Fitting an antibody to a PPOX class F420-dependent enzyme

This site asks a binder to cover aromatic and aliphatic side chains while also satisfying nearby charges and exposed backbone, much of it on loops. The target is a PPOX class F420-dependent enzyme from the Terrabacteria group, and the binder is an antibody Fv. All structures and binding outcomes here are computational estimates, and none has been measured.

Target: MTESTGLRLPPTAVDLIEGGPLGHVVTLNEDGSPHVTCVWVGIDDGDIFFASMFNYRKTKNLMRDARVALSVESLQFHGSGLRQYLTVTGRGEVVKGGAFDLIRKLANIYIAPGAEIPPAELKVHPGYVTRIHVEEIGGVGPWAGDPPKLPSK

Starting Fv, the first baseline: VH: QVQLQQSGPELVRPGVSVKISCKGSGYDFDEHLMHWVKQSHAKSLEWIGVFLVFDDKANYNQKFKGRATMTVDKSSSTAYMELARLTSEDSAIYYCARAYSLDYPPSGLAYWGQGTSVTVSS VL: DIVLTQSPASLAVSLGQRATISCRASESLLKDKFNYLNWFQQKPGQPPKLLISAASNLESGVPARFIGSGSGTDFSLNIHPVEEDDTAMYFCQQDKEKPWTFGGGTKLEIK

Here is the predicted structure of the unmutated complex.
Amino acid sequence: MTESTGLRLPPTAVDLIEGGPLGHVVTLNEDGSPHVTCVWVGIDDGDIFFASMFNYRKTKNLMRDARVALSVESLQFHGSGLRQYLTVTGRGEVVKGGAFDLIRKLANIYIAPGAEIPPAELKVHPGYVTRIHVEEIGGVGPWAGDPPKLPSK
Amino acid sequence: QVQLQQSGPELVRPGVSVKISCKGSGYDFDEHLMHWVKQSHAKSLEWIGVFLVFDDKANYNQKFKGRATMTVDKSSSTAYMELARLTSEDSAIYYCARAYSLDYPPSGLAYWGQGTSVTVSS
Amino acid sequence: DIVLTQSPASLAVSLGQRATISCRASESLLKDKFNYLNWFQQKPGQPPKLLISAASNLESGVPARFIGSGSGTDFSLNIHPVEEDDTAMYFCQQDKEKPWTFGGGTKLEIK
Repeated sequence: MTESTGLRLPPTAVDLIEGGPLGHVVTLNEDGSPHVTCVWVGIDDGDIFFASMFNYRKTKNLMRDARVALSVESLQFHGSGLRQYLTVTGRGEVVKGGAFDLIRKLANIYIAPGAEIPPAELKVHPGYVTRIHVEEIGGVGPWAGDPPKLPSK
Repeated sequence: QVQLQQSGPELVRPGVSVKISCKGSGYDFDEHLMHWVKQSHAKSLEWIGVFLVFDDKANYNQKFKGRATMTVDKSSSTAYMELARLTSEDSAIYYCARAYSLDYPPSGLAYWGQGTSVTVSS
Repeated sequence: DIVLTQSPASLAVSLGQRATISCRASESLLKDKFNYLNWFQQKPGQPPKLLISAASNLESGVPARFIGSGSGTDFSLNIHPVEEDDTAMYFCQQDKEKPWTFGGGTKLEIK
């Protein structure tokens, strides 16, 4: 298999993510309970990523248990009347380093071109970058099949 | 739950030093910054500086540079602020404080210690 | 250093009415679409309590009757309706540039 480590995102999913959409990431706490938080998401070298300058709860969770889910909302509707959204499940690989530049790249999209976020004094911090190795793509939209039908009755 | 517990009140003579402690719990001490703030009276709040725990580095307000020394002991999750050559003008309540988040957007100082009263008397 | 000027220095407001506290900065606090201005409440014997960050972001657990507004150099904290528990000192604080600085404080009393 040419892609034994994960699925490639279809171009429509890449376009959604690169547009700066609202995204929620789910990670697993030490007791197995879910932790949900909002994140800025991006594409780097074809991979979904998010980053932070410090080792927050979502990052700690992924270092312990790599299972991750992401939901990204679109403003568009499917022909069925449902709002479009992208879901991704897979494994998050946390790498220390490179976060400052990637967050600056995201700030250009989410805030404004040339935004100085994070502030320059944090440049010496390595930070944390999570790359998602995609195992399953779903949701409602051109990146997925038809939505599940509700049971008759 | 984030908690910052400061050392108790200090009564000292002019010209000596005082060292105040601030023990952090309920969070990863190494992954946050620690701020110190002086309050001389009800309307006088002054920022002393910030200690970048990960970098083991301090940035001081110029007004306190050379007299204030901020340090940390990572093994005990405790920050320290030492103030030297005390005068009566240093009589104040000293706080440690931590922001909710450090990246973006700006989050403000959400967590404060209970304060340490320092009284300088002859 | 960025100077923050609060007004008034004190005010007394009838229960249920509106209190308005102003903070003016000596230079713009706006950077990258954020206003680096925070509001604190301080009751006697307590540390400052963060109410509002980034000029208008209400902190968790703070009642919605506290409303921060303004941009650039002119900011306000509105409390409506005021309650007895609102008797306190109020400070603005900027975190755009070091050294971080505080306003001179406003004492609010409920009649």

Numbering runs sequentially along each chain, not by an antibody scheme. Antibody residues are labelled heavy-chain or light-chain, and unlabelled residues are the target's.

Mutant 1 combines heavy-chain S101T with light-chain D32G. The CDR-H3 serine hydrogen-bonds to Tyr56, while the CDR-L1 aspartate rests on Ala115 and bonds to the Glu116 backbone. Predicted binding is sharply reduced, and no reliable pose emerges. Threonine's branch may crowd its site, or glycine may loosen its loop.

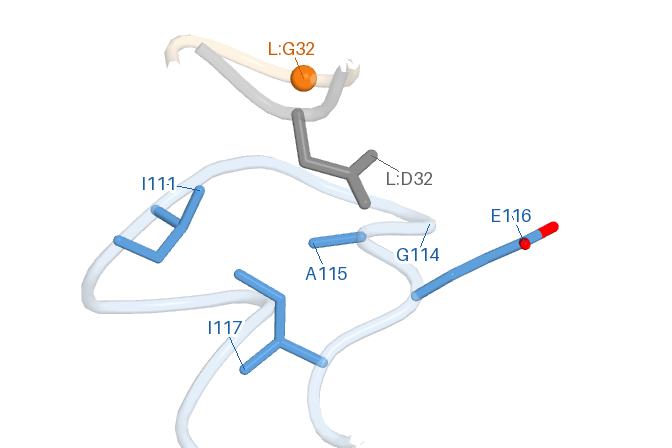
Light-chain D32G overlaid on the baseline pose near Ala115 and Glu116, with the old side chain gray, the new one orange and target residues blue. Throughout, dashed lines are the polar contacts of just the one model drawn; only those that persist from model to model count as bonds in the text.

Mutant 2 carries heavy-chain E31H and Y104M. The CDR-H1 glutamate hydrogen-bonds to Tyr128 and the Asn55 backbone. The CDR-H3 tyrosine lies against Trp40, Ile103 and Ile117 and bonds to the Ala51 backbone. Predicted binding is reduced. The pose is uncertain, but histidine probably cannot reproduce the carboxylate's bonds.

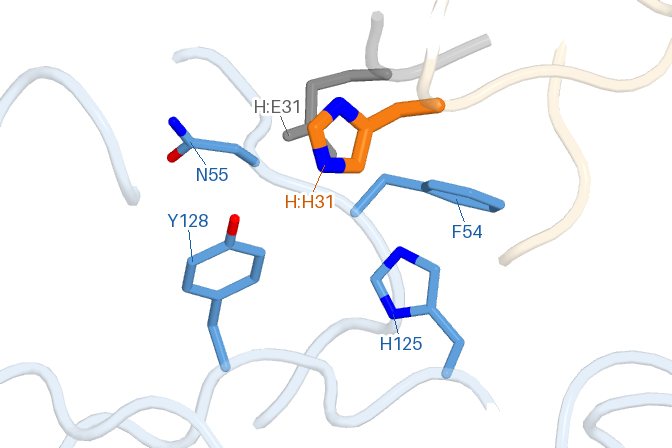
Heavy-chain E31H beside Phe54, Asn55, His125 and Tyr128.

Mutant 3 pairs heavy-chain E31V, at the partner of Asn55 and Tyr128, with heavy-chain D55S, whose CDR-H2 aspartate leans on His125. Again predicted binding is reduced, without a dependable pose. Valine has no side-chain acceptor, a plausible cost, though the serine could also contribute.

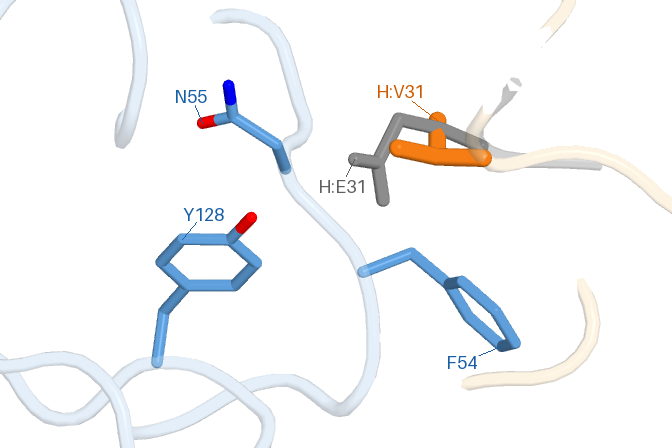
Heavy-chain E31V overlaid on the baseline pose near Phe54, Asn55 and Tyr128.

Mutant 4 makes heavy-chain D55Y and Y104I, changing the residues against His125 and Trp40 respectively. The result is greatly reduced predicted binding and no trustworthy placement. Tyrosine may be too bulky beside His125, or branched isoleucine may fit poorly by Trp40.

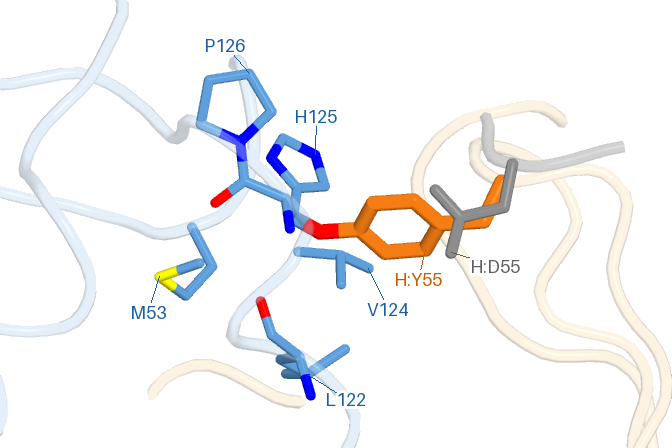
Heavy-chain D55Y near Val124, His125 and Pro126.

Mutant 5 joins heavy-chain E31H and D55N, replacing the acids that meet Asn55 and Tyr128 on one side and His125 on the other. Predicted binding is strongly reduced, leaving the pose unresolved. Losing both negative charges may matter, even though asparagine preserves aspartate's shape.

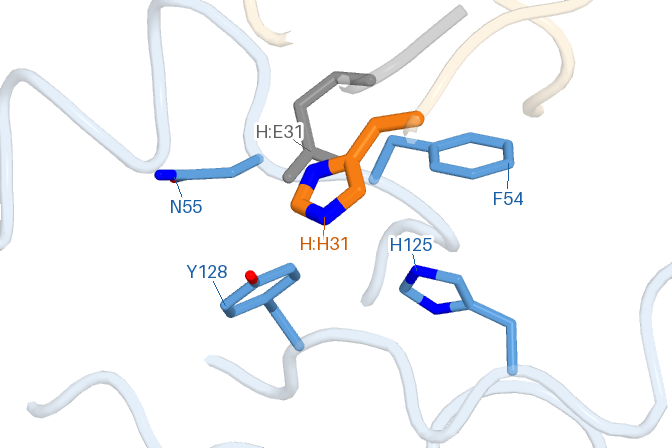
Heavy-chain E31H among Phe54, Asn55, His125 and Tyr128.

Mutant 6 has heavy-chain D28W and Y104I. The CDR-H1 aspartate forms a salt bridge with Lys60, and the tyrosine touches Trp40, Ile103 and Ile117. Here predicted binding is reduced, with no settled pose. Tryptophan cannot supply the ion pair, but its effect is inseparable from the isoleucine's.

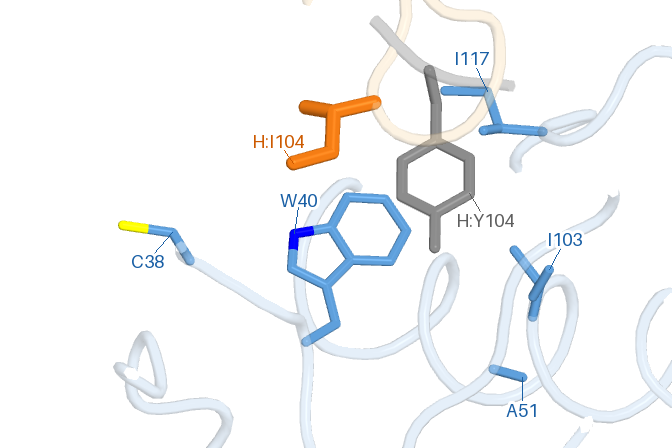
Heavy-chain Y104I near Trp40, Ala51, Ile103 and Ile117.

Mutant 7 brings together heavy-chain D103N and light-chain D32E. The CDR-H3 aspartate hydrogen-bonds to Tyr56 and the Met53 backbone, and the light-chain one to the Glu116 backbone. Although both swaps are conservative, predicted binding is much reduced and the pose is unreliable. Asparagine turns an acceptor into a donor and glutamate adds length, so either could upset closely spaced bonds.

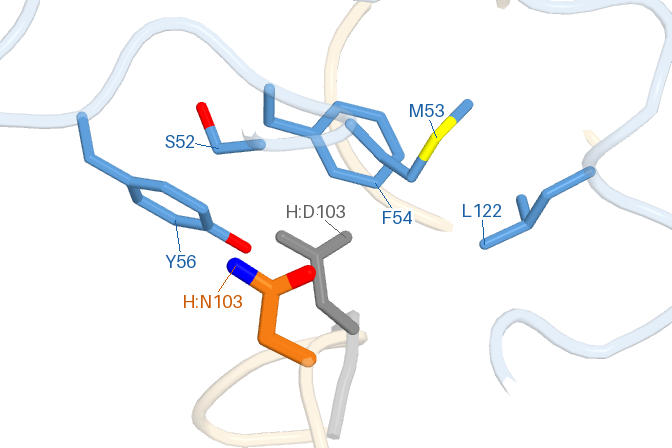
Heavy-chain D103N beside Met53, Phe54 and Tyr56.

Mutant 8 introduces heavy-chain Y104W, at the Trp40 contact, and light-chain K33Y, whose CDR-L1 lysine touches Ile111 and bonds to its backbone. Predicted binding is reduced, and the Fv cannot be placed with confidence. The rigid rings may fit less well than the side chains they replace.

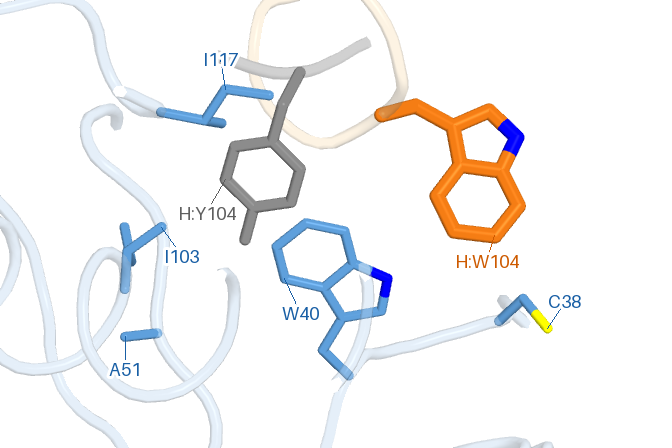
Heavy-chain Y104W overlaid on the baseline pose near Trp40, Ile103 and Ile117.

Mutant 9 tests heavy-chain E31R and L52S. The glutamate bonds to Asn55 and Tyr128, whereas the CDR-H2 leucine has no consistent target contact. This pair gives reduced predicted binding and an uncertain pose. Arginine puts a positive donor where an acceptor was, near Arg57 and Lys60, which is probably unfavorable.

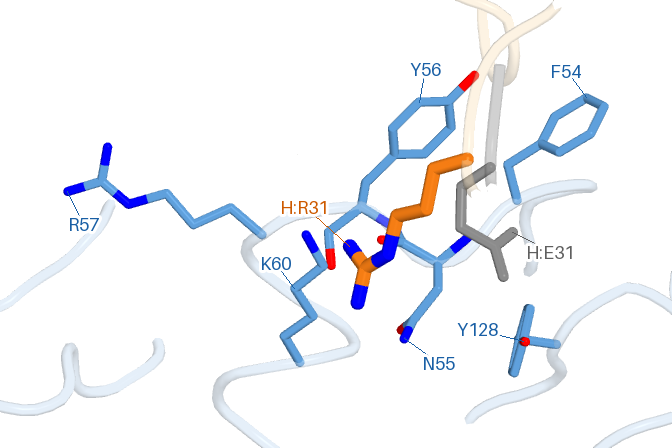
Heavy-chain E31R overlaid on the baseline pose near Asn55, Arg57, Lys60 and Tyr128.

Mutant 10 alters two neighbors with heavy-chain D103N and Y104S. The aspartate engages Met53 and Tyr56, and the tyrosine engages Trp40, Ile103 and Ile117. Predicted binding is heavily reduced, with no convincing pose. Changing the hydrogen bonding while shrinking the adjacent side chain may leave CDR-H3 poorly anchored.

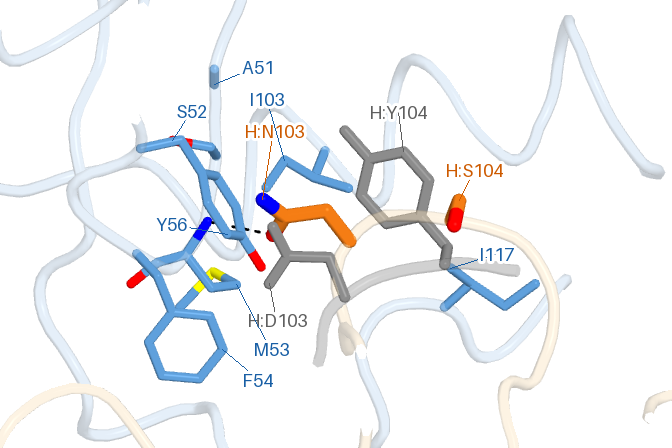
Heavy-chain D103N and Y104S near Met53, Tyr56, Ile103 and Ile117.

Mutant 11 combines heavy-chain L52K and L102Y. The first leucine has no regular partner, while the second, in CDR-H3, lies on Phe54 and bonds through its backbone to Tyr56. Predicted binding is greatly improved, and this becomes the baseline. The lysine reaches Glu121, and the tyrosine keeps the Phe54 contact, though not the backbone bond. Heavy-chain His32 also meets Phe54, heavy-chain Glu31 gains a backbone hydrogen bond with His125, and heavy-chain Phe54 trades Pro126 for Leu122. Complementary charge and ring packing are both plausible causes.

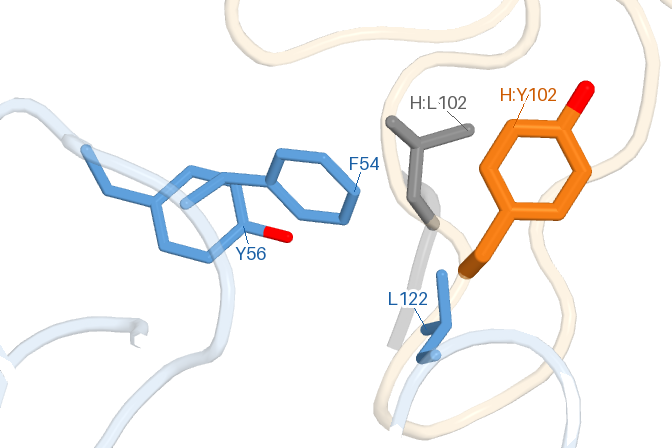
Heavy-chain L102Y with Phe54, Tyr56 and Leu122.

Mutant 12 adds heavy-chain Y104F and light-chain D32N. In this baseline the tyrosine touches Trp40 and Ile117, and the aspartate meets Ala115 and the Glu116 backbone. Predicted binding is improved, so both mutations carry forward. Phenylalanine retains only Trp40, while asparagine keeps the backbone bond and nestles against Glu116 and Ile117. It may help by shedding a negative charge beside Glu116 while preserving aspartate's length, a combination that neither glycine nor glutamate offers.

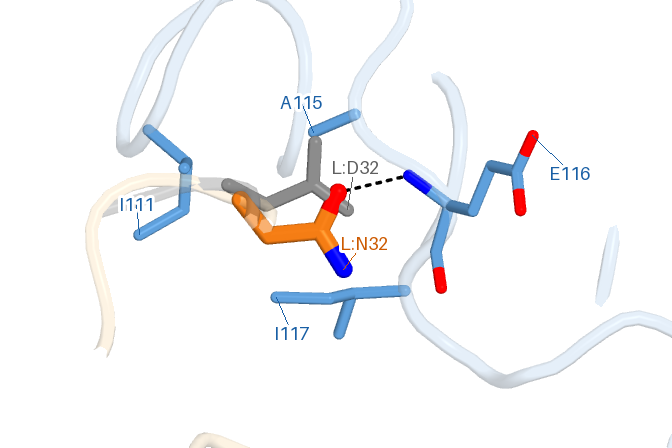
Light-chain D32N beside Ala115, Glu116 and Ile117.

Mutant 13 makes heavy-chain L33F and S101H. The CDR-H1 leucine just grazes Phe54 and Glu121, and the serine sits against Tyr56. Predicted binding is sharply reduced, so the baseline stays. Phenylalanine reaches Leu122 and histidine still touches Tyr56, but heavy-chain Glu31 loses His125 and heavy-chain His32 loses Phe54. The added bulk may displace CDR-H1.

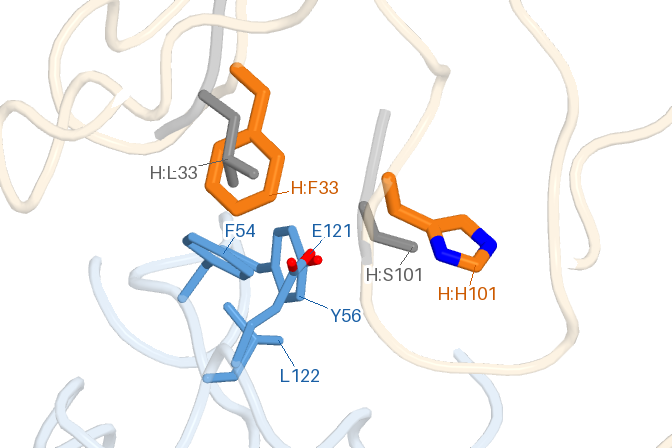
Heavy-chain L33F and S101H among Phe54, Tyr56, Glu121 and Leu122.

Mutant 14 pairs heavy-chain P105G with light-chain K33R. The CDR-H3 proline makes no lasting contact, and the lysine touches Ile111 and bonds to its backbone. With predicted binding improved, this is the new baseline. Arginine keeps those contacts and adds Ala112. Glycine only brushes Ile117, but its flexibility may be what lets heavy-chain Phe104 reach Ser52 and Ile103. Meanwhile heavy-chain Lys52, Tyr100 and Asp103 lose their contacts with Glu121, Tyr56 and Pro118 respectively.

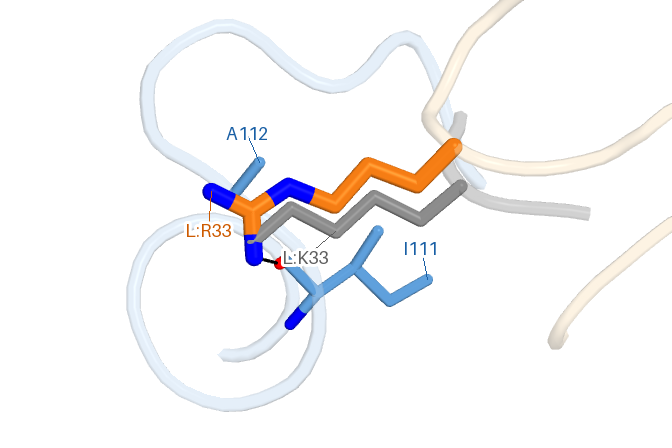
Light-chain K33R next to Ile111 and Ala112.

Mutant 15 applies heavy-chain L33F and F104R. The leucine skims Glu121, and the outgoing phenylalanine contacts Trp40, Ser52 and Ile103. Predicted binding is improved, and both mutations are kept. The new phenylalanine lies against Glu121 and Leu122, and heavy-chain Lys52 forms a salt bridge with Glu121. Heavy-chain Glu31 exchanges His125 for Phe54, and heavy-chain Phe54 loses Leu122. Arginine retains only Trp40, so its contacts do not explain the gain, although a cation can pair well with an indole ring. Since heavy-chain L33F is acceptable here, heavy-chain S101H is the likelier culprit in mutant 13, though the backgrounds differ.

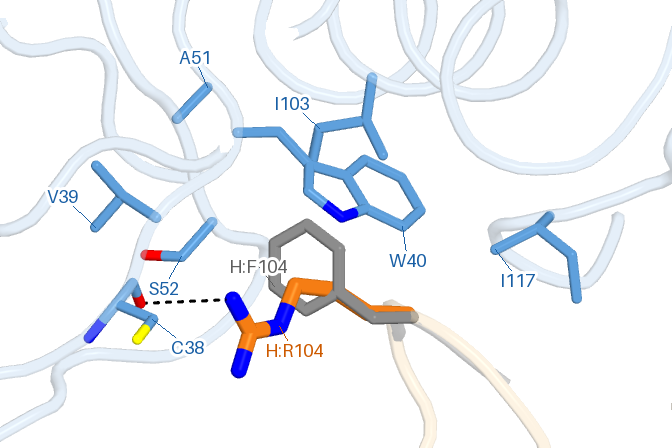
Heavy-chain F104R near Trp40, Ser52, Ile103 and Ile117.

Mutant 15 is the best design overall, with a confidently modelled interface and predicted binding greatly improved over the start. It carries heavy-chain L33F, L52K, L102Y, Y104R and P105G, plus light-chain D32N and K33R.

Final Fv: VH: QVQLQQSGPELVRPGVSVKISCKGSGYDFDEHFMHWVKQSHAKSLEWIGVFKVFDDKANYNQKFKGRATMTVDKSSSTAYMELARLTSEDSAIYYCARAYSYDRGPSGLAYWGQGTSVTVSS VL: DIVLTQSPASLAVSLGQRATISCRASESLLKNRFNYLNWFQQKPGQPPKLLISAASNLESGVPARFIGSGSGTDFSLNIHPVEEDDTAMYFCQQDKEKPWTFGGGTKLEIK

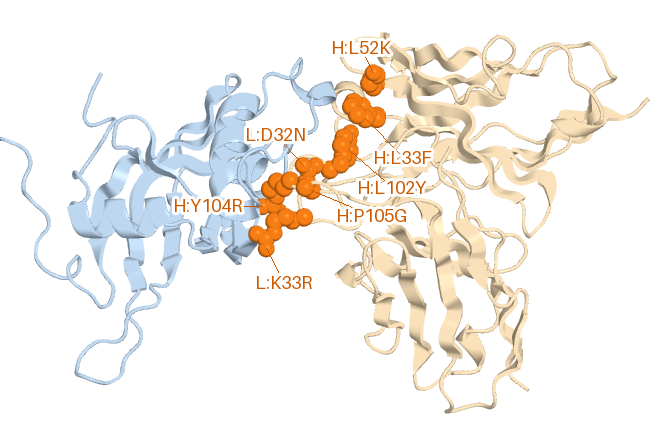
The final complex, with the target pale blue, the binder pale orange and side chains that differ from the start as orange spheres.

What does this target want? Every mutation comes with a partner, so the preferences are inferences. The predictions favor acids at heavy-chain 31 and 103, hydrogen-bonding to Asn55, Tyr128, Met53 and Tyr56. They favor aromatics at heavy-chain 33 and 102 to cover Leu122 and Phe54, and lysine at heavy-chain 52, which joins light-chain Lys98 at Glu121. Along the stretch from Ile111 to Ile117, they favor asparagine at light-chain 32 and arginine at light-chain 33, both bonding to target backbone.

Heavy-chain 104 stays against Trp40 in each baseline but need not be aromatic. Phenylalanine and arginine, the latter beside heavy-chain Gly105, both appear in improved mutants, while methionine, isoleucine, tryptophan and serine appear only with reduced predicted binding. The predictions argue against enlarging heavy-chain Ser101 beside Tyr56 or replacing heavy-chain Glu31 or Asp103, and more tentatively against changing heavy-chain Asp28 or Asp55.